The target is a DUF1904 domain-containing protein from Bacteroidales.

Target sequence: MPFLRFHAVEKSRLDLVGERLISEIVRTLGCPRETVVIEAIDSSFISGHEQFQAYPFVKVEYFKRPLEQQNAVAKIIFECLKEIGYPESDVYFSFLEKDCYYENGEVIK

Starting nanobody, numbered sequentially along its chain: QVQLQESGGGSVQAGGSLTLSCAASGYTEGIYSMGWFRQAPGKENEGVAAIVIEDGITTYADSVKGRFTISRDNAKDTVYLRMNSLKPEDTAIYYCASQIFDPETRLYRSYWGQGTQVTVSS

Folding the sequences together gives this model.
Amino acid sequence: MPFLRFHAVEKSRLDLVGERLISEIVRTLGCPRETVVIEAIDSSFISGHEQFQAYPFVKVEYFKRPLEQQNAVAKIIFECLKEIGYPESDVYFSFLEKDCYYENGEVIK
Amino acid sequence: QVQLQESGGGSVQAGGSLTLSCAASGYTEGIYSMGWFRQAPGKENEGVAAIVIEDGITTYADSVKGRFTISRDNAKDTVYLRMNSLKPEDTAIYYCASQIFDPETRLYRSYWGQGTQVTVSS
Repeated sequence: MPFLRFHAVEKSRLDLVGERLISEIVRTLGCPRETVVIEAIDSSFISGHEQFQAYPFVKVEYFKRPLEQQNAVAKIIFECLKEIGYPESDVYFSFLEKDCYYENGEVIK
Repeated sequence: QVQLQESGGGSVQAGGSLTLSCAASGYTEGIYSMGWFRQAPGKENEGVAAIVIEDGITTYADSVKGRFTISRDNAKDTVYLRMNSLKPEDTAIYYCASQIFDPETRLYRSYWGQGTQVTVSS
């Protein structure tokens, strides 16, 4: 289940590319469409960091994939963000482990 | 001071057309993108259309594709939203927004207009 968490991105802008993000991620990862979760995270920055309100940083959490798929996902996110008004952004990955993931109280197999 | 000034709002009957304009002023370096956003009573702000100024790439919400067109006037730093085949569901306050380079922070910042009302009656 790929989780994409967009920080410092306005939800109303992210909505412009939401269907494209889902479709391109599904094509790249070969995962079911209903497993792609995209969030716009509301962030408050400490005093003196307000300039980061418009510099997106995106956390991708999923079960580890080959580096070529990882690179394609990062590029998809970057290109979509550019089209909706964010010319610069960071994308970083965190990998899930099967024995650490539970669905309805049961560890996945 | 960066300012975005919208105009062109008003009331029309369903099936009618309106064109909104937004003029940017007070910036010192380049505009990266401009776009239109709307908020209906009791609803969230939603994106309508955006244009990347340098390469002219446009993006539209699915709900307006084929009916709305975003364009720009390169000479005047103005963007337009031509709205055709208007529906009552398009009734909202329409906001212009822009990503403009801020030389003090060396980052792009979001700037917003005051909004202009569009009312579509059935």

All structures and binding outcomes described here are computed, not measured.

Changing A to D at position 97 and Q to E at position 99, both in the binder's CDR3, is likely a setback. The aspartate forms a salt bridge with target R13, which alanine only grazes, while the glutamate trades glutamine's contacts with target R13 and G85, including a backbone hydrogen bond, for contact with Y86. Binder G47 also loses its backbone hydrogen bond to target S12. The new charge pair apparently fails to offset these losses, and neither edit is kept.

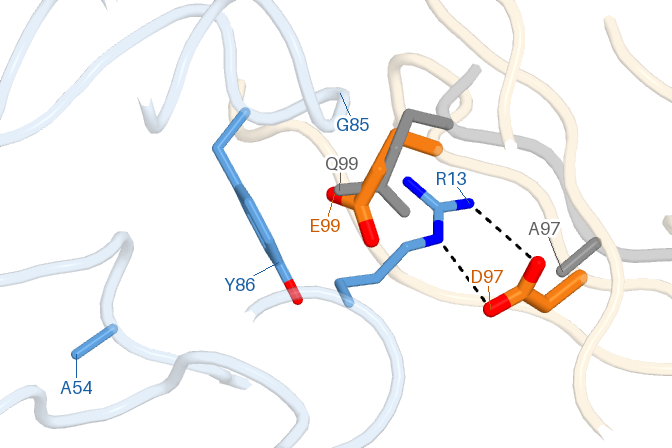
A to D at position 97 and Q to E at position 99, with old side chains gray, new ones orange, and target R13, G85 and Y86 blue. Here and below, any dashes link polar atoms that lie close in one sampled model; some don't hold up in repeat predictions, and the text doesn't count them.

The variant with I to M at position 57, in CDR2, is dropped, with far worse predicted binding. Isoleucine rests against target E83, whereas the methionine variant cannot be placed reliably on the target. A long, flexible chain may suit this site poorly, but there are no new contacts to confirm it.

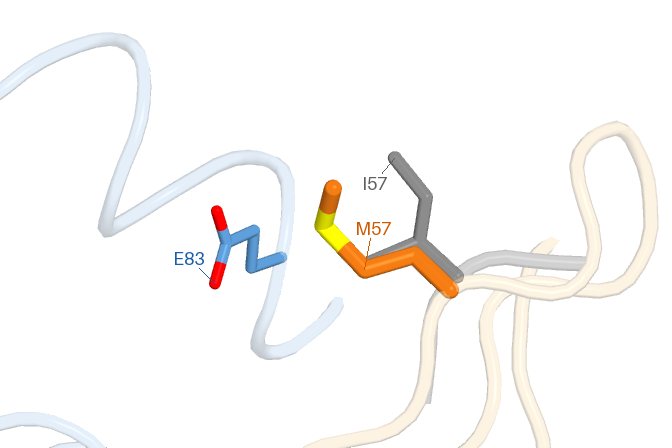
I to M at position 57, beside target E83.

Changing I to V at position 57 leaves predicted binding about as it is. Valine keeps the contact with target E83 and, like isoleucine, branches at the beta carbon, so isoleucine's extra carbon seems dispensable. The starting design remains the running best.

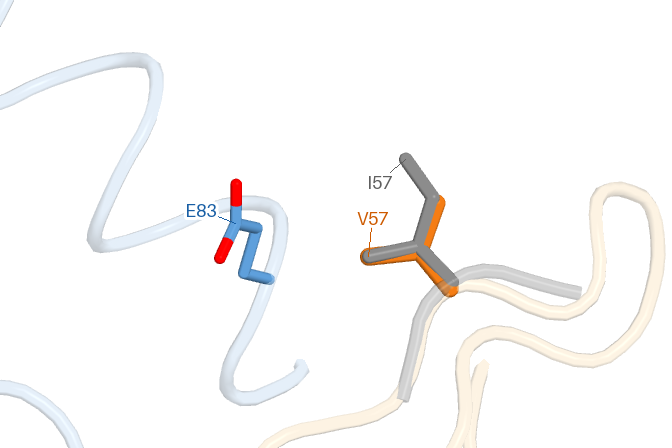
I to V at position 57, beside target E83.

Pairing L to R at position 107 with S to D at position 110, in CDR3, is likely a step back. Arginine retains leucine's contact with target Y55 but not with Q51. The aspartate pairs with target R13, yet lies near the like charge of target E10, which serine only brushes. Repulsion may cancel the attraction, and binder Q99 also loses its hydrogen bond to the target's G85 backbone. Both edits are discarded.

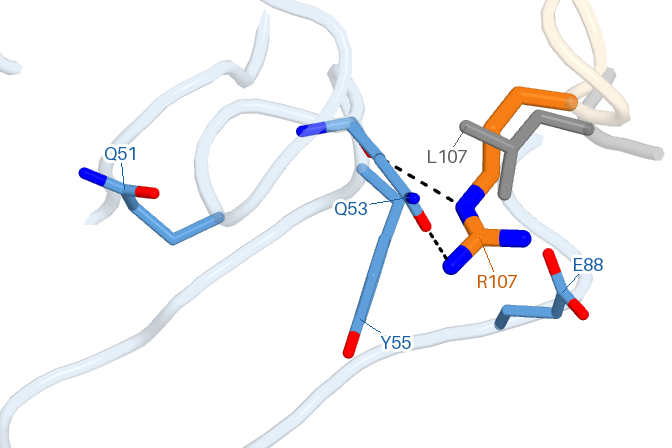
L to R at position 107, with target Q51, Q53, Y55 and E88.

The variant with S to R at position 33, in CDR1, is rejected, as it is predicted to bind far worse. Serine sits just within reach of target R13 and G85; with arginine, no dependable binding arrangement emerges. A bulky cation beside target R13 plausibly brings both crowding and repulsion.

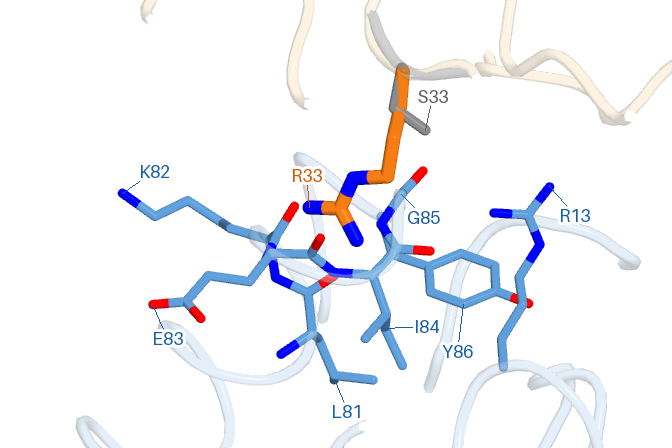
S to R at position 33, laid onto the earlier design's pose near target R13, I84 and G85.

Together, Y to I at position 32 in CDR1 and T to V at position 59 in CDR2 strengthen predicted binding. Isoleucine keeps only target P87, giving up tyrosine's contacts with K82 and G85. Valine, which replaces threonine's hydroxyl with a methyl group, stays against the nonpolar target L16 and adds E83. Elsewhere, binder S33 gains a hydrogen bond to target R13 and binder F101 meets target E88, while binder Q99 loses its contacts. This comparison alone cannot divide the credit, and both edits enter the running best.

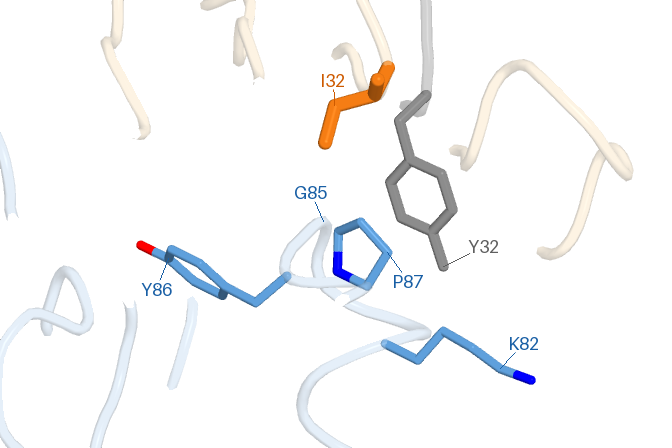
Y to I at position 32, with target K82, G85 and P87.

Combining I to L at position 57 with Y to F at position 108 is likely a large setback. In the running best, Y108 of CDR3 pairs its backbone with target Q53, lies among target Y55, P56, Y86 and P87, and hydrogen bonds to the backbone of E88. Phenylalanine, lacking the hydroxyl, loses only that last bond. Leucine still touches target E83 but, like methionine, has no beta branch. Either change could be responsible, and neither is retained.

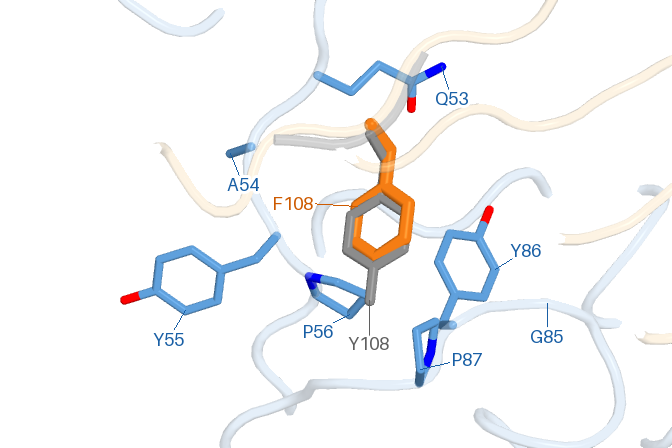
Y to F at position 108, among target Q53, Y55, P56, Y86 and P87.

The variant with I to Y at position 32 is kept, with better predicted binding. The restored tyrosine reaches beyond target P87 to touch G85 and hydrogen bond to the K82 backbone, which isoleucine's side chain cannot do. Binder Q99 also regains target G85. The new running best differs from the start only by valine at position 59, so the earlier gain evidently comes from that edit, in spite of the isoleucine.

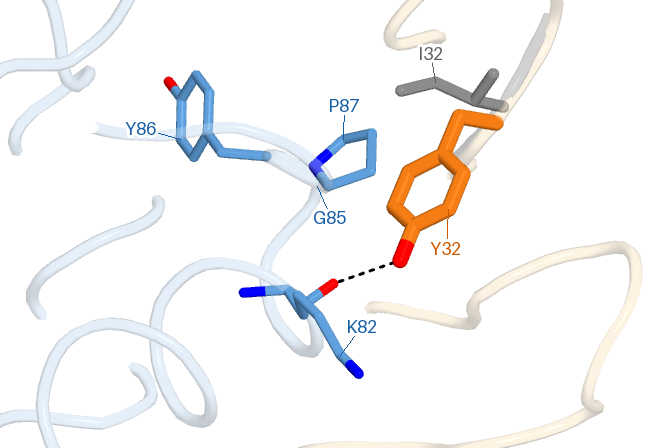
I to Y at position 32, with target K82, G85 and P87.

The joint effect of I to N at position 100 and R to K at position 106, in CDR3, is to strengthen modelled binding. Neither residue at position 100 makes lasting contact with the target. Lysine preserves arginine's salt bridge to target E88 and its contact with Y55, and also settles against E88. Binder R109 gains a hydrogen bond to the target's Q51 backbone, and binder S110 switches its hydrogen bond from target E10 to Q53. The loop may be better seated through either edit, and both are carried forward.

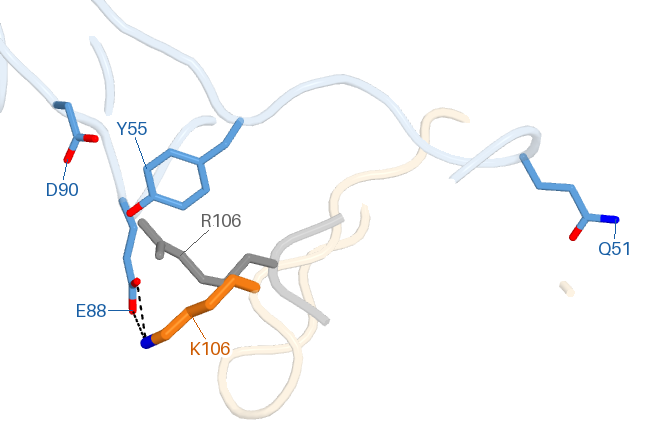
R to K at position 106, with target Q51, Y55 and E88.

Changing Y to W at position 32 along with A to D at position 97 is likely a loss. Tryptophan, though larger, holds only target P87 and forfeits the bond to the K82 backbone. The aspartate again pairs with target R13, and again binder F37 loses R13 and binder G47 loses its bond to target S12. This recurrence suggests that the salt bridge disturbs the framework contacts, although the aspartate is not tested alone. The running best stands.

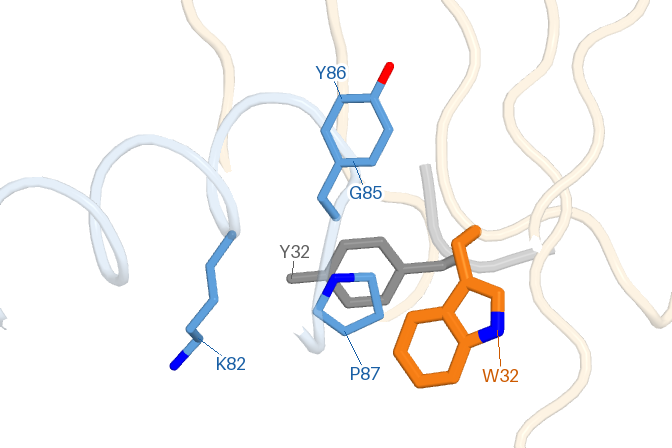
Y to W at position 32, with target K82, G85 and P87.

The variant with Y to V at position 108 is dropped, since it is expected to bind worse. Valine touches only target Y86, losing tyrosine's hydrogen bonds to the Q53 and E88 backbones and its contacts with Y55, P56 and P87. A short side chain probably cannot span this patch of aromatic and proline rings.

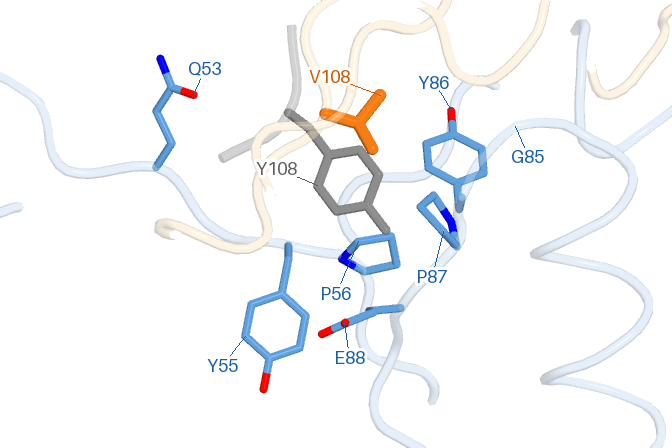
Y to V at position 108, among target Y55, P56, Y86, P87 and E88.

Introducing S to R at position 33 with L to R at position 107 greatly weakens predicted binding. In the running best, the serine hydrogen bonds to target R13 and the leucine lies against target H49 and F52. The variant yields no trustworthy model of the complex and is set aside. Arginine at position 33 has the same effect alone, making it the likelier cause.

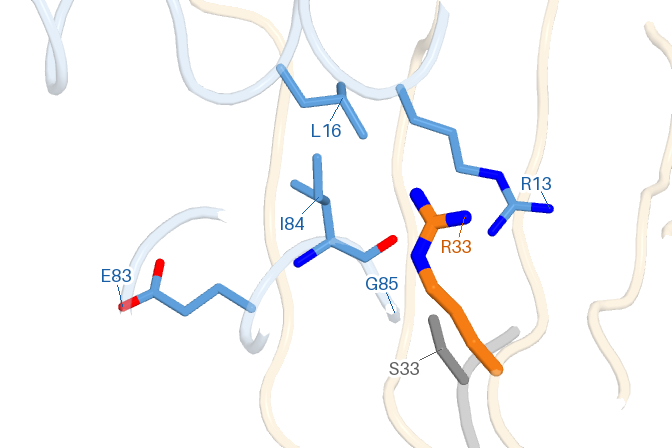
S to R at position 33, with target R13, L16, I84 and G85.

The combination of V to I at position 52, in CDR2, and Y to R at position 108 is likely a setback. Isoleucine touches target E83 just as valine does. Arginine reaches the backbone of target A8 and contacts A54 and Y86, but abandons the rest of tyrosine's network, and binder R109 loses its hydrogen bonds to target Q51. The contacts point to position 108 as the probable cause, and neither edit is adopted.

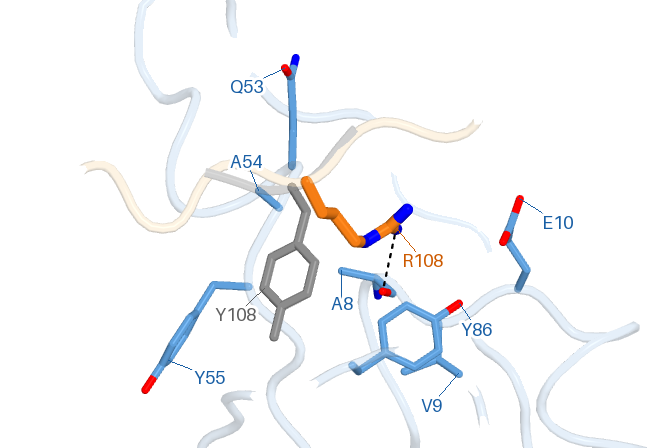
Y to R at position 108, with target A8, Q53, A54 and Y86.

The variant with Y to E at position 32 and R to A at position 109 is discarded, with far worse predicted binding and no reliable placement. It removes the ring that lies on target K82, G85 and P87, along with the CDR3 arginine that bonds to target Q51 and touches F52. Either loss could matter, and their shares cannot be separated.

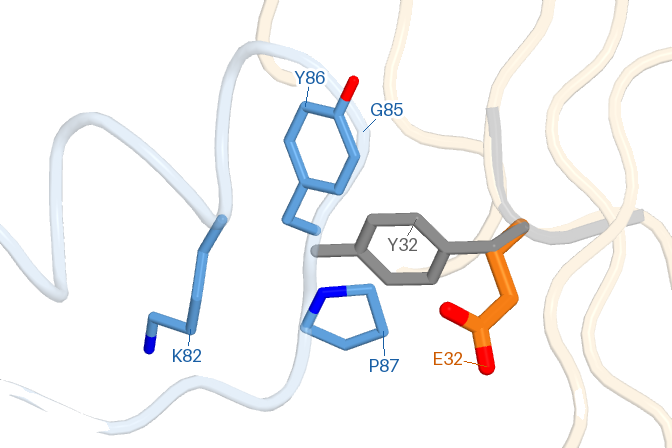
Y to E at position 32, laid onto the earlier design's pose near target K82, G85 and P87.

Changing S to G at position 33 and S to T at position 110 weakens computed binding. Glycine has no hydroxyl to bond with target R13. Threonine has one, yet loses serine's bond to target Q53 and merely skims E10 and R13. These small polar contacts appear useful, at least jointly, and both serines stay.

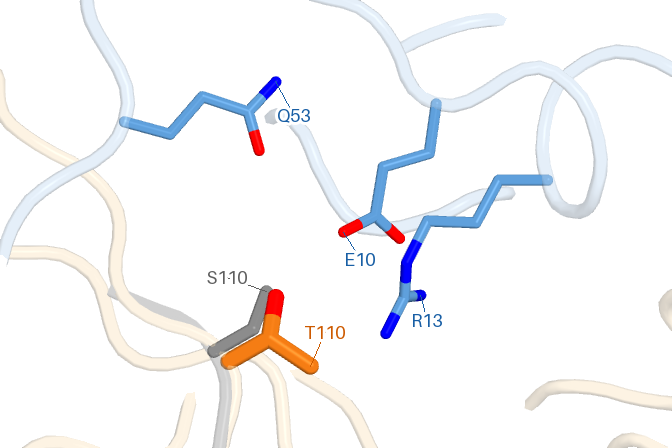
S to T at position 110, with target E10, R13 and Q53.

Changing P to I at position 103, in CDR3, is likely a step back. Both residues scarcely reach target E88, so direct contacts do not explain the result. Binder S110 shifts its hydrogen bond from target Q53 to E10, hinting that proline's rigidity helps shape the loop. Proline is retained.

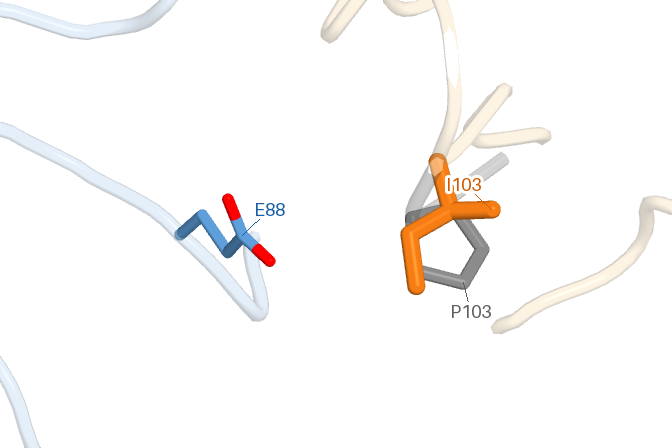
P to I at position 103, near target E88.

The variant with F to Y at position 101 and K to R at position 106, in CDR3, is rejected for worse predicted binding. Tyrosine keeps phenylalanine's contacts with target P87 and E88 and adds a hydrogen bond to E88. Arginine maintains the salt bridge to E88 but no longer rests against it. The bonds from binder R109 to the target's Q51 backbone and from binder S110 to target Q53, which arrive with lysine, now disappear. This suggests that lysine supports them, though position 106 is never changed alone.

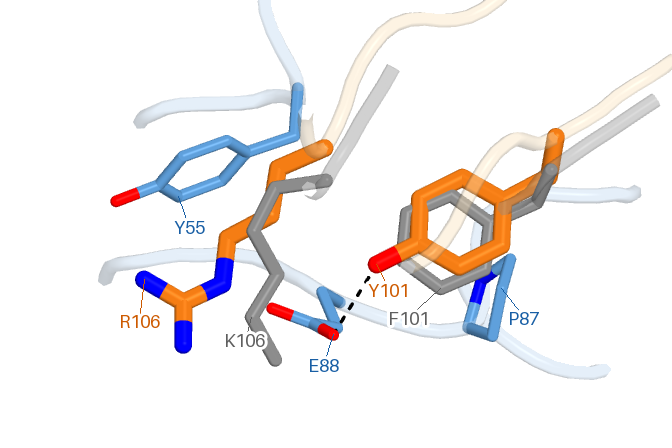
F to Y at position 101 and K to R at position 106, with target Y55, P87 and E88.

Together, Q to L at position 99 and Y to I at position 108 weaken predicted binding. Leucine adds target R13 and Y86 to glutamine's contact with G85. Isoleucine, however, keeps only target Y55 and Y86 and none of tyrosine's hydrogen bonds, and binder Y32 lets go of target K82. The added nonpolar contact seemingly cannot replace these interactions, and the edits are not kept.

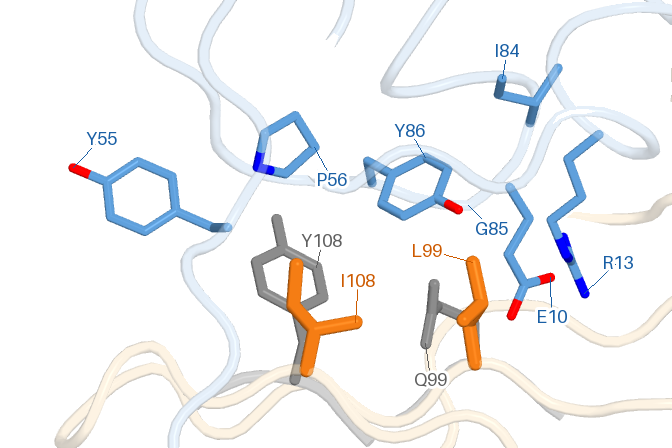
Q to L at position 99 and Y to I at position 108, with target R13, Y55, G85 and Y86.

The best design overall carries T to V at position 59, I to N at position 100 and R to K at position 106. It is predicted to bind far better than the start, with a confidently modelled interface.

Final sequence: QVQLQESGGGSVQAGGSLTLSCAASGYTEGIYSMGWFRQAPGKENEGVAAIVIEDGITVYADSVKGRFTISRDNAKDTVYLRMNSLKPEDTAIYYCASQNFDPETKLYRSYWGQGTQVTVSS

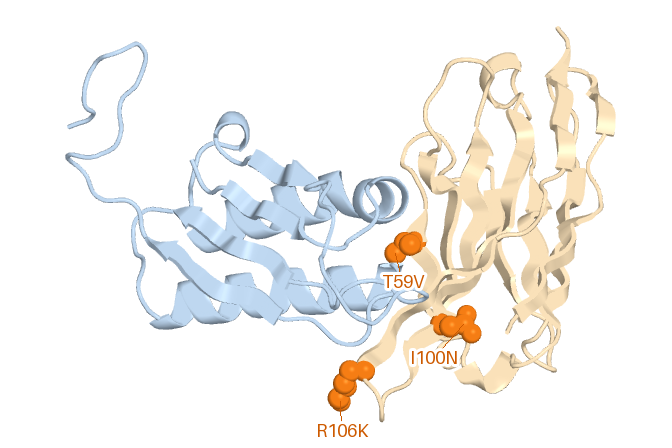
The final complex, with the target pale blue, the binder pale orange, and side chains that differ from the start as orange spheres.

The predictions favor a binder with tyrosine at positions 32 and 108, each combining ring contacts with hydrogen bonding to the target's backbone. The first covers target K82, G85 and P87, and the second the patch formed by Y55, P56, Y86 and P87. Against target L16 and E83, they favor compact, beta-branched nonpolar residues: valine at binder positions 52 and 59, and isoleucine or valine at 57. Serine suits positions 33 and 110, bonding to target R13 and Q53 respectively. The favored CDR3 combines N100 and P103 with F101 and K106 facing target E88, L107 against target H49 and F52, and R109 bonded to target Q51. In the framework, F37 and G47 hold the target around S12 and R13.

The predictions disfavor arginine at binder position 33, methionine at 57, isoleucine at 103 and replacement of either tyrosine. On the weaker evidence of paired edits, they also disfavor leucine at 57 and acidic residues near target R13, where each new salt bridge comes with the loss of existing hydrogen bonds to the target's backbone.